# Minibinder mutations against a dinitrogenase iron-molybdenum cofactor biosynthesis protein

The target is a dinitrogenase iron-molybdenum cofactor biosynthesis protein from the PVC group of bacteria.

Target sequence, possibly a single domain: MNVVITSTSGNLADPVDMHFGRAKYFILAHTKTGQATAHDNSPNMQARQGAGIQSAETVAKLGAEVVITGSVGPKAYRALQAAGIKVALVEEVCSGTEALRRFKANELPVLDKPNAEGHSF

Starting binder sequence: MEGLLEFLREAERRIRSGEESEEEAQEEVGLGLRVFIIAVESGNESVIRYAKEHREELKRYLRELYEKAEGAEPSDRIEFLRREIEEVLKILSQ

A model of the two together, with the target as the first chain:
């Protein structure tokens, strides 16, 4: 399964970035092989408007089936929904490693509506 | 169905309830479908599988939209939504 974790750095050991649309990095993790690659999201993070939608395009292009993050705004959520990309929610900051472990153990709730207001968040 | 179909049905609902203008909804639907098309064209197997499994449901939804448009005022027909679904169905037939 192809899972994307929003990350403050690109290192799974570092914290999850709790805001999807302006996350600094996406870590693409393959849950069956254990392979993980970091992808810099600086162009989308710096966008004045539409960062959440542009980030949704990016994770779709990466082959994401699930995004692990802390919050998703309404427009980004709907864009992910259009592509059938699910959002697994971390409720409190933890490492990407811990978030991925919880996901594999089915401990992360799947978001069924947006949980952030407004602009890009 | 939860992905594309739910996204489209929620867009229809917002237009009909007056929650969004048709112009705002058209922009949002176009952006969401762009994400979907990028996923398909990038070889996202999960997205392709979901789309193929729900193709018949999407055809039924398109038929519902045509039926609602019969006898309706032009402003209530939501023509762009029917056109976008037709385009998606063309992509899925490739």
């Amino acid at each position: 399964m192809n899972v994307v974790i929003t990350s403050t750095s690109g290192n799974l050991a570092d914290p999850v970035d709790m805001h999807f649309g302006r996350a600094k990095y996406f870590i693409l993790a393959h849950t069956k092989t254990g392979q993980a690659t970091a992808h810099d999201n600086s162009p989308n993070m710096q966008a004045r408007q539409g960062a959440g939608i542009q980030s949704a395009e990016t994770v779709a292009k990466l082959g994401a089936e699930v995004v692990i993050t802390g919050s998703v705004g309404p427009k980004a959520y709907r864009a992910l929904q259009a592509a059938g990309i699910k959002v697994a929610l971390v409720e409190e900051v933890c490492s990407g490693t811990e978030a991925l472990r919880r996901f594999k153990a089915n401990e992360l709730p799947v978001l069924d509506k947006p949980n952030a207001e407004g602009h890009s968040f | 169905m939860e992905g594309l179909l739910e996204f489209l049905r929620e867009a229809e609902r917002r237009i009909r309830s007056g929650e969004e203008s048709e112009e705002e909804a058209q922009e949002e639907v176009g952006l969401g479908l762009r994400v979907f098309i990028i996923a398909v064209e990038s070889g996202n197997e999960s997205v392709i599988r979901y789309a193929k499994e729900h193709r018949e449901e999407l055809k039924r939804y398109l038929r519902e939209l045509y039926e609602k448009a019969e006898g309706a005022e032009p402003s209530d027909r939501i023509e762009f939504l029917r056109r976008e679904i037709e385009e998606v169905l063309k992509i899925l037939s490739q």

All structures and binding outcomes below are computed predictions, not measurements.

## Trial 1: Phe7Val

Phe7, in the binder's first helix, packs against target Arg78, Gln81 and Ala82. As a result of Phe7Val, predicted affinity is gained, and the variant becomes the baseline.

Valine keeps Gln81 and Ala82 but releases Arg78. Binder Ile38 gains contact with target Ala60, while binder Val35, Phe36 and Asn44 lose some packing. A smaller side chain may let the helices settle more comfortably against the target.

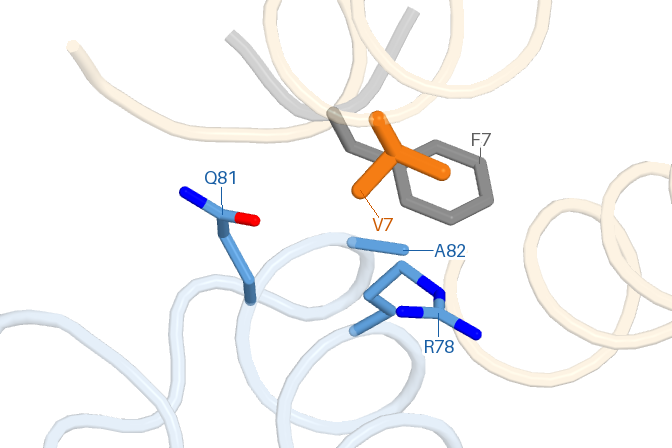
Phe7Val beside target Arg78, Gln81 and Ala82, with the old side chain gray, the new one orange and target residues blue. Only one of the repeated predictions is pictured each time, with dashes for its possible hydrogen bonds; the text counts only contacts that most of the models share.

## Trial 2: Leu4Ile and Glu6Arg

In the first helix, binder Leu4 grazes target Gln81 and Ala82, and binder Glu6 packs against Gln81. Modeling suggests that, upon Leu4Ile and Glu6Arg, the binder loses affinity. The baseline stands.

Ile4 packs against Ala82, and binder Val35 gains target Ala83, but Arg6 scarcely reaches Gln81. Either the charge reversal or the β-branched isoleucine, less suited to helices than leucine, could be responsible.

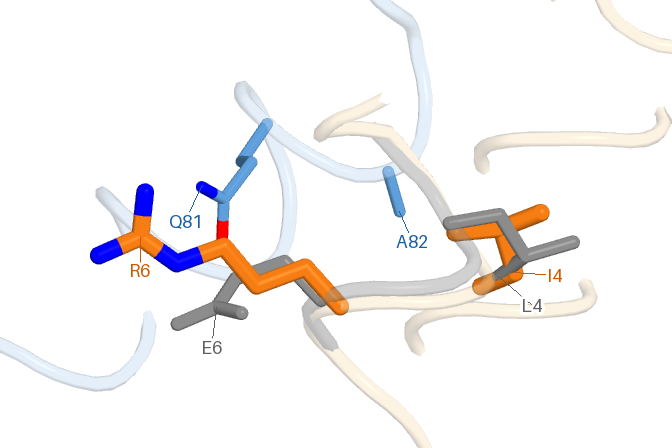
Leu4Ile and Glu6Arg with target Gln81 and Ala82.

## Trial 3: Ala39Leu and Ser42Arg

Both positions lie in the binder's second helix, where Ala39 lightly contacts target Ala60 and Ala83, and Ser42 brushes target Ala60 and Lys61. The expectation is that Ala39Leu with Ser42Arg greatly weakens binding, and the pair is dropped.

The binder can no longer be placed reliably on the target. Both side chains grow, so crowding is plausible, and arginine might also be repelled by Lys61.

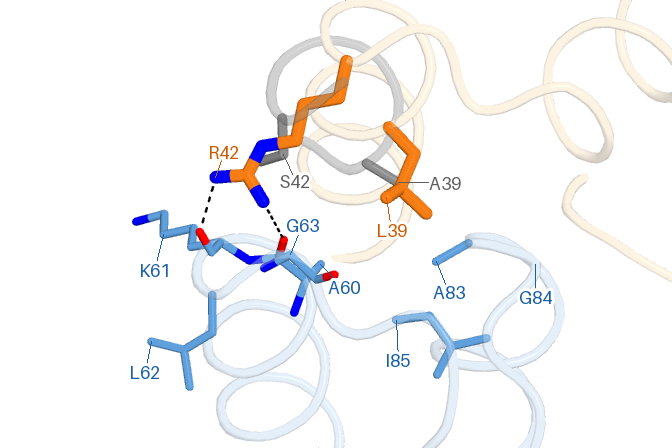
Ala39Leu and Ser42Arg with target residues including Ala60, Lys61 and Ala83.

## Trial 4: Arg14Gln and Arg34Ile

Binder Arg14, in the first helix, rests against the like-charged target Arg78. Binder Arg34, in the second, forms a salt bridge with target Glu57. Compared with the baseline, Arg14Gln and Arg34Ile produce much looser predicted binding and are discarded.

Each replacement only grazes its former partner, although binder Val35 regains target Ala56. Losing the salt bridge and the Arg78 packing may outweigh any relief of charge repulsion.

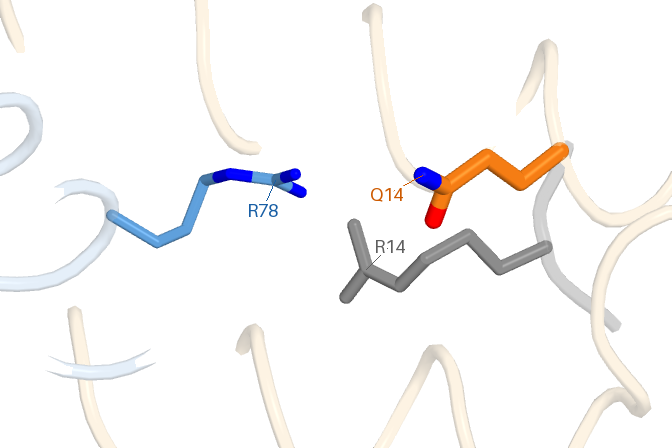
Arg14Gln with target Arg78.

## Trial 5: Gly3Ser and Val47Tyr

Gly3, in the binder's N-terminal loop, skims target Gln81 and Ala82, while Val47, in its third helix, skims target Ala83. As a result of Gly3Ser and Val47Tyr, much predicted affinity is lost. Neither is kept.

No dependable binding arrangement emerges. Tyrosine may be too bulky beside Ala83, or serine may restrict a backbone that needs glycine's flexibility.

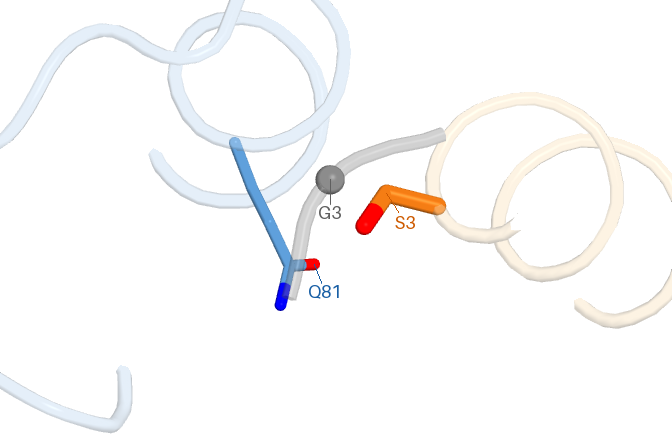
Gly3Ser with target Gln81.

## Trial 6: Met1Gln and Ala39Phe

The binder's terminal Met1 has no persistent target contact, and its Ala39 sits at the edge of contact with target Ala60 and Ala83. Modeling suggests that, upon Met1Gln and Ala39Phe, affinity falls sharply. The baseline is retained.

As with leucine at position 39, the docking becomes uncertain. Neither substitution is tested alone, but together they suggest little room between these target alanines.

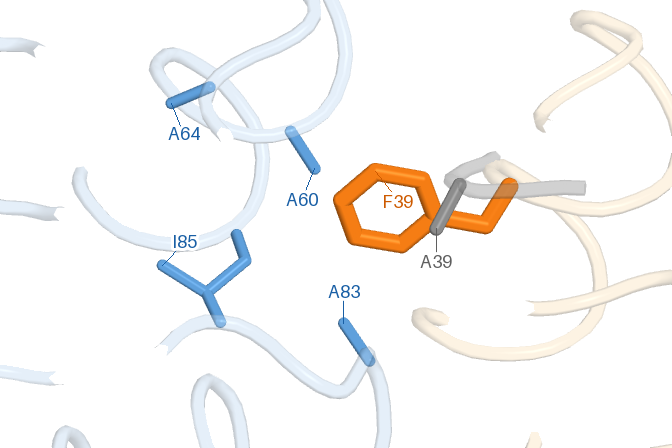
Ala39Phe with target Ala60, Ala64, Ala83 and Ile85.

## Trial 7: Tyr61Val

Binder Tyr61, in the third helix, makes no lasting contact with the target. Tyr61Val is expected to leave binding essentially unchanged, and it is not adopted.

Valine also stays off the interface, which probably explains the tolerance. Added packing between binder Arg34 and target Glu57 brings no evident benefit.

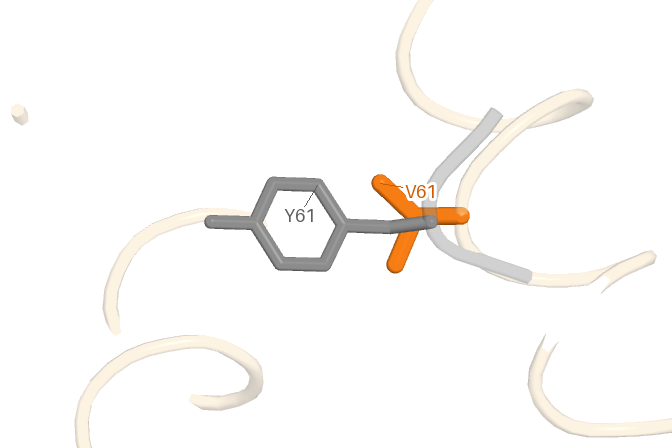
Tyr61Val, with no target residue near enough to draw.

## Trial 8: Glu28Asp and Lys59Ile

Binder Glu28, in the second helix, packs against target Lys75 and forms a salt bridge with target Arg78. Binder Lys59, in the third, lies off the interface. Relative to the baseline, Glu28Asp and Lys59Ile produce roughly equivalent predicted binding and are not carried forward.

Asp28 forms salt bridges with both Lys75 and Arg78, while Ile59 remains out of contact. This basic patch appears to accept either acidic side chain.

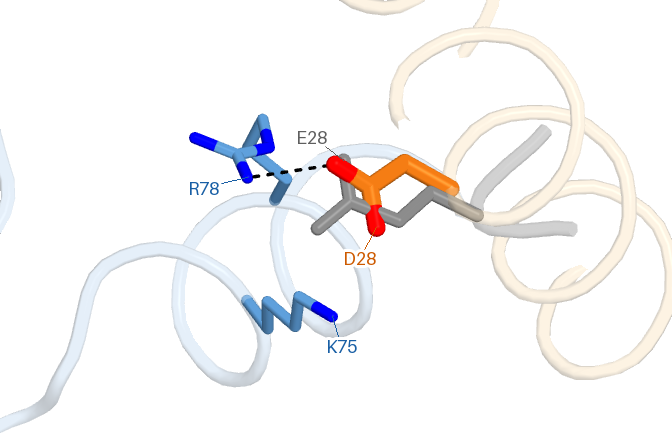
Glu28Asp with target Lys75 and Arg78.

## Trial 9: Glu2Asn

Glu2, in the binder's N-terminal loop, has no stable partner on the target. As a result of Glu2Asn, predicted affinity is lost, so glutamate stays.

Asn2 hydrogen-bonds to target Gln81, while binder Glu6 stops packing against that residue. An exposed hydrogen bond competes with water and may add little, but the contacts do not clearly explain the decline.

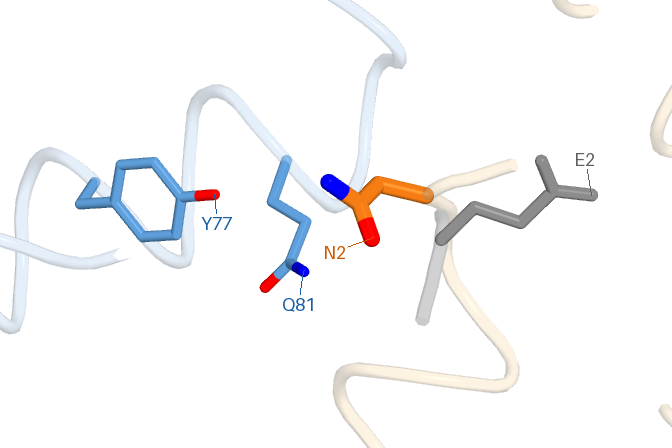
Glu2Asn with target Tyr77 and Gln81.

## Trial 10: Leu4Ile and Glu28Tyr

Binder Leu4 lies loosely against target Gln81 and Ala82, and binder Glu28 engages target Lys75 and Arg78. Modeling suggests that, upon Leu4Ile and Glu28Tyr, the binder loses affinity. Both are set aside.

Ile4 again packs against Ala82. Tyr28 hydrogen-bonds to Lys75 and packs against both basic residues, but the salt bridge disappears, as does binder Arg14's packing on Arg78. Losing the negative charge is a plausible cause, although Leu4Ile is shared with the unfavorable trial 2.

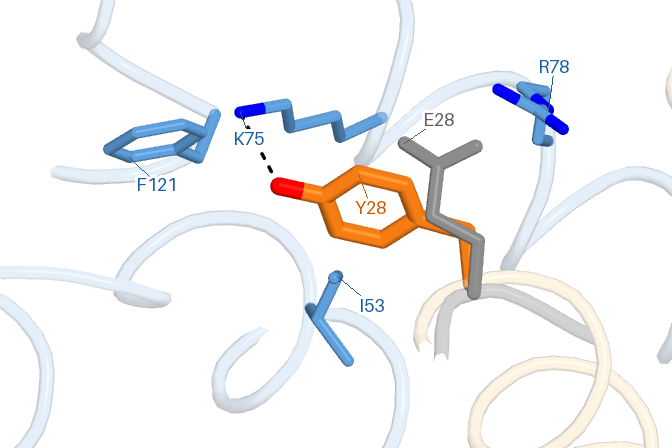
Glu28Tyr with target Ile53, Lys75, Arg78 and Phe121.

## Trial 11: Glu2Lys and Leu31Ala

Binder Glu2 has no regular target contact, whereas Leu31, in the binder's second helix, packs against target Ile53. The prediction is that Glu2Lys with Leu31Ala strengthens binding, and this variant becomes the baseline.

Lys2 packs against target Gln81, and Ala31 still reaches Ile53. Lysine's long side chain may cover Gln81 well, or alanine may permit a closer approach; their contributions cannot be separated. Binder Glu6 again leaves Gln81, so that contact appears dispensable.

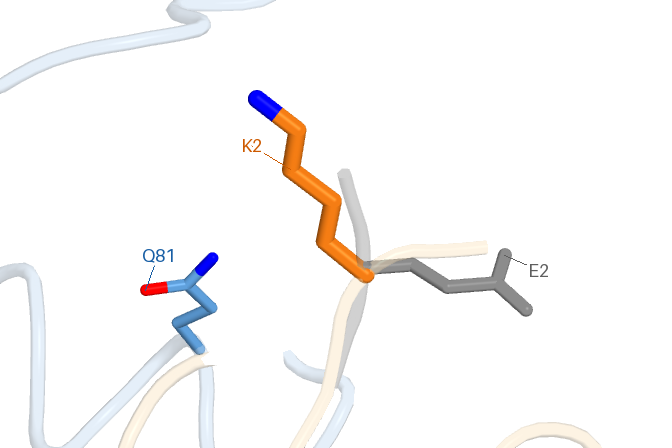
Glu2Lys with target Gln81.

## Trial 12: Ile78Val and Arg82Lys

Binder Ile78 and Arg82 lie in the fourth helix, and neither consistently touches the target. Compared with the baseline, Ile78Val and Arg82Lys produce similar predicted binding and are not retained.

Both replacements remain out of contact, and such conservative changes probably disturb the fold little.

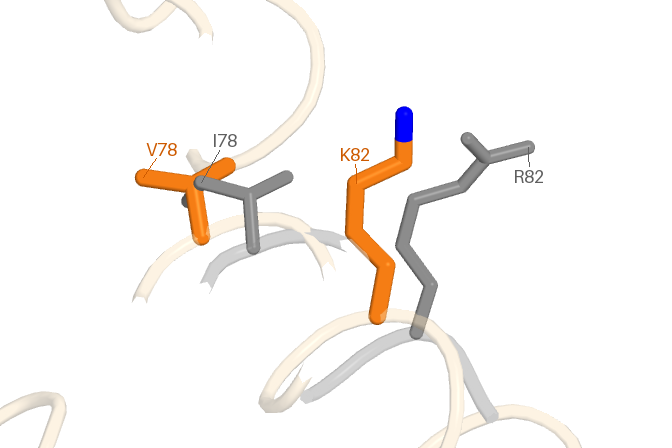
Ile78Val and Arg82Lys, with no target residue near enough to draw.

## Trial 13: Gly3Ser and Glu67Leu

Binder Gly3 grazes target Gln81 and Ala82, while Glu67, in the binder's third helix, is off the interface. As a result of Gly3Ser and Glu67Leu, predicted affinity drops steeply. The baseline stands.

Ser3 makes the same faint contacts, and Leu67 makes no steady ones. Binder Arg34 gains a salt bridge with target Glu57, and binder Ala39 loses packing with target Ala83. These shifts hardly explain so large a decline. Its recurrence after trial 5 casts suspicion on Gly3Ser without isolating it.

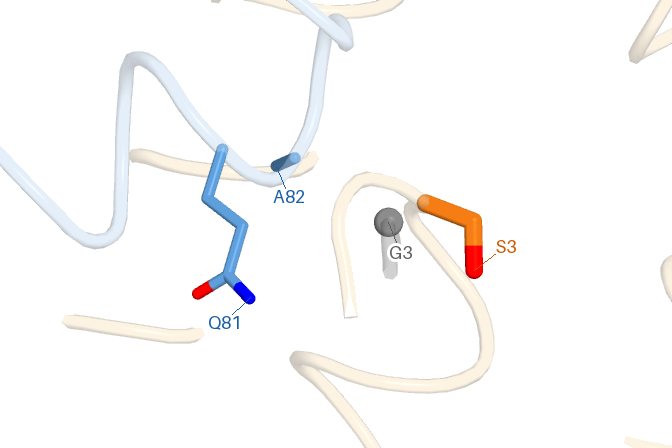
Gly3Ser with target Gln81 and Ala82.

## Trial 14: Arg14Asp and Ser42Gln

Binder Arg14 packs against target Arg78 despite their like charges, and in this baseline binder Ser42 hydrogen-bonds to the backbone of target Ala60. Modeling suggests that, upon Arg14Asp and Ser42Gln, the binder loses affinity. Neither is adopted.

Asp14 forms a salt bridge with Arg78, which binder Val7 now also contacts. Gln42 trades the hydrogen bond for packing against target Lys61 and Gly63. That trade, or aspartate's low helix propensity, may cost more than the charge pairing returns.

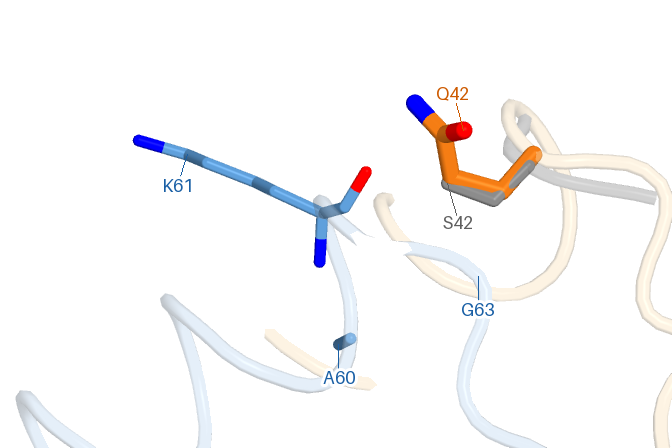
Ser42Gln with target Ala60, Lys61 and Gly63.

## Trial 15: Val7Ile and Val35Ile

Binder Val7 packs against target Gln81 and Ala82, and Val35, in the binder's second helix, against target Glu57, Ala79 and Ala83. Val7Ile with Val35Ile is expected to weaken binding greatly, so both valines stay.

Ile7 adds target Arg78, while Ile35 gains target Ala56 and Ala82 but leaves Ala79. Binder Asn44 gains a hydrogen bond to the Ala83 backbone. However, binder Ala31 loses target Ile53, and binder Ser42 loses its bond to target Ala60. The extra bulk may push the second helix out of position.

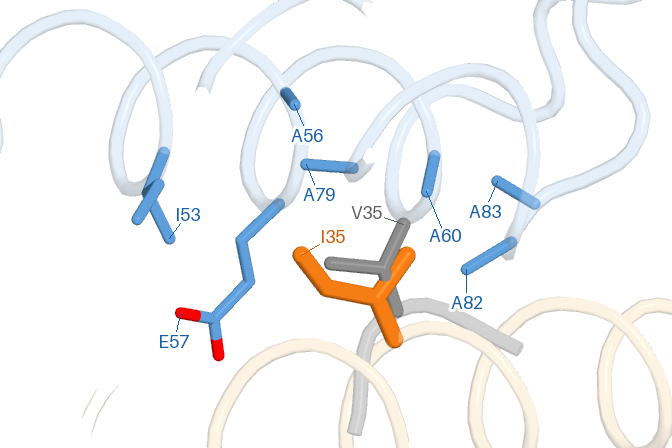
Val35Ile with target residues including Ala56, Glu57, Ala79, Ala82 and Ala83.

## Trial 16: Glu20His and Gly32Ser

Glu20, in a binder loop, forms a salt bridge with target Arg78, and Gly32, in the binder's second helix, skims target Ala82. Against the baseline, Glu20His and Gly32Ser produce far looser predicted binding and are discarded.

His20 only brushes Arg78, and Ser32 lightly contacts Arg78 and Ala82. Binder Glu28 loses packing with target Lys75, though binder Arg34 gains a salt bridge with target Glu57. Lost charge pairing or crowding at position 32 could each contribute.

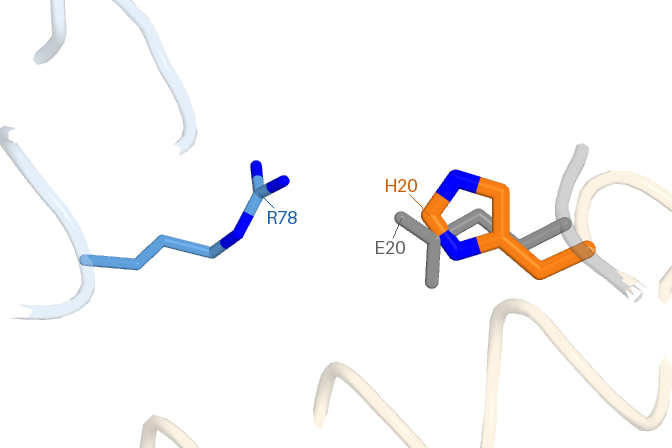
Glu20His with target Arg78.

## Trial 17: Ile38Leu and Asn44Glu

Binder Ile38, in the second helix, packs against target Glu57, Ala60 and Lys61. Binder Asn44, in the following loop, grazes target Ala64, Glu65, Ala83 and Ile85. As a result of Ile38Leu and Asn44Glu, predicted affinity is gained, and both are kept.

Leu38 retains Glu57 and Lys61, while Glu44 packs against target Gly63 and Glu65 despite sharing the latter's charge. Binder Ala39 loses its Ala83 packing, and binder Ser42 its hydrogen bond to Ala60. Leucine's helix preference or glutamate's longer reach may help, but the contacts do not settle the cause.

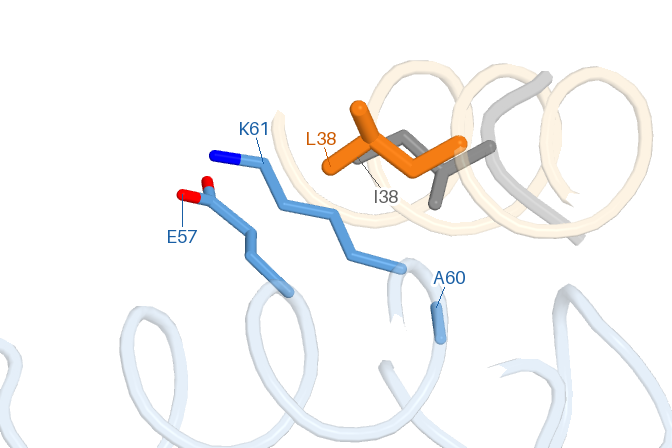
Ile38Leu with target Glu57, Ala60 and Lys61.

## Final design

The best design carries Glu2Lys, Phe7Val, Leu31Ala, Ile38Leu and Asn44Glu. Its interface is modeled with confidence, and its predicted binding is far stronger than the starting binder's.

Final binder sequence: MKGLLEVLREAERRIRSGEESEEEAQEEVGAGLRVFILAVESGEESVIRYAKEHREELKRYLRELYEKAEGAEPSDRIEFLRREIEEVLKILSQ

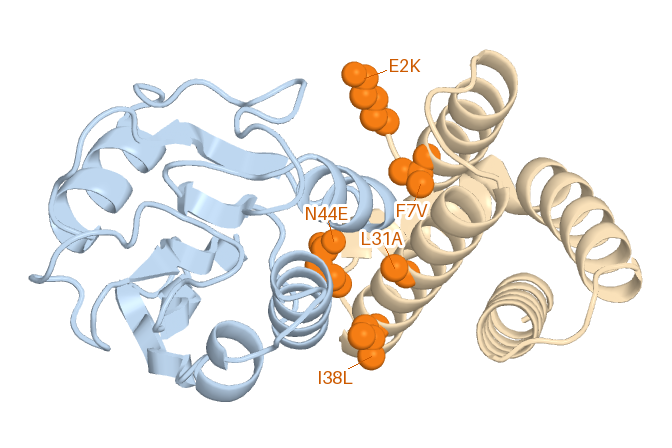
The final complex, with the target pale blue, the binder pale orange and side chains that differ from the start as orange spheres.

## What the predictions favor

The predictions favor compact nonpolar side chains against the target's alanine-rich helices. Binder Val7 covers target Gln81 and Ala82, Ala31 meets target Ile53, Val35 rests on target Ala56, Glu57 and Ala79, and Val47 contacts target Ala83. Only valine at position 7 is shown to help on its own.

Around this center, the favored design uses longer side chains. Binder Lys2 packs against target Gln81, Arg34 against target Glu57, Leu38 against target Glu57 and Lys61, and Glu44 against target Gly63 and Glu65. Binder Leu4 adds a backbone hydrogen bond to target Ala82.

Target Arg78 appears to want acidic partners at binder positions 20 and 28, with aspartate tolerated at 28. Yet both variants replacing the like-charged binder Arg14 fare worse, so charge alone is an incomplete guide.

The predictions disfavor variants that enlarge binder Gly3, Val7, Gly32, Val35, Ala39, Ser42 or Val47, or remove those acids, although this evidence comes from paired mutations. Changes away from the interface offer no predicted gain, and an added hydrogen bond or salt bridge does not by itself signal a better design.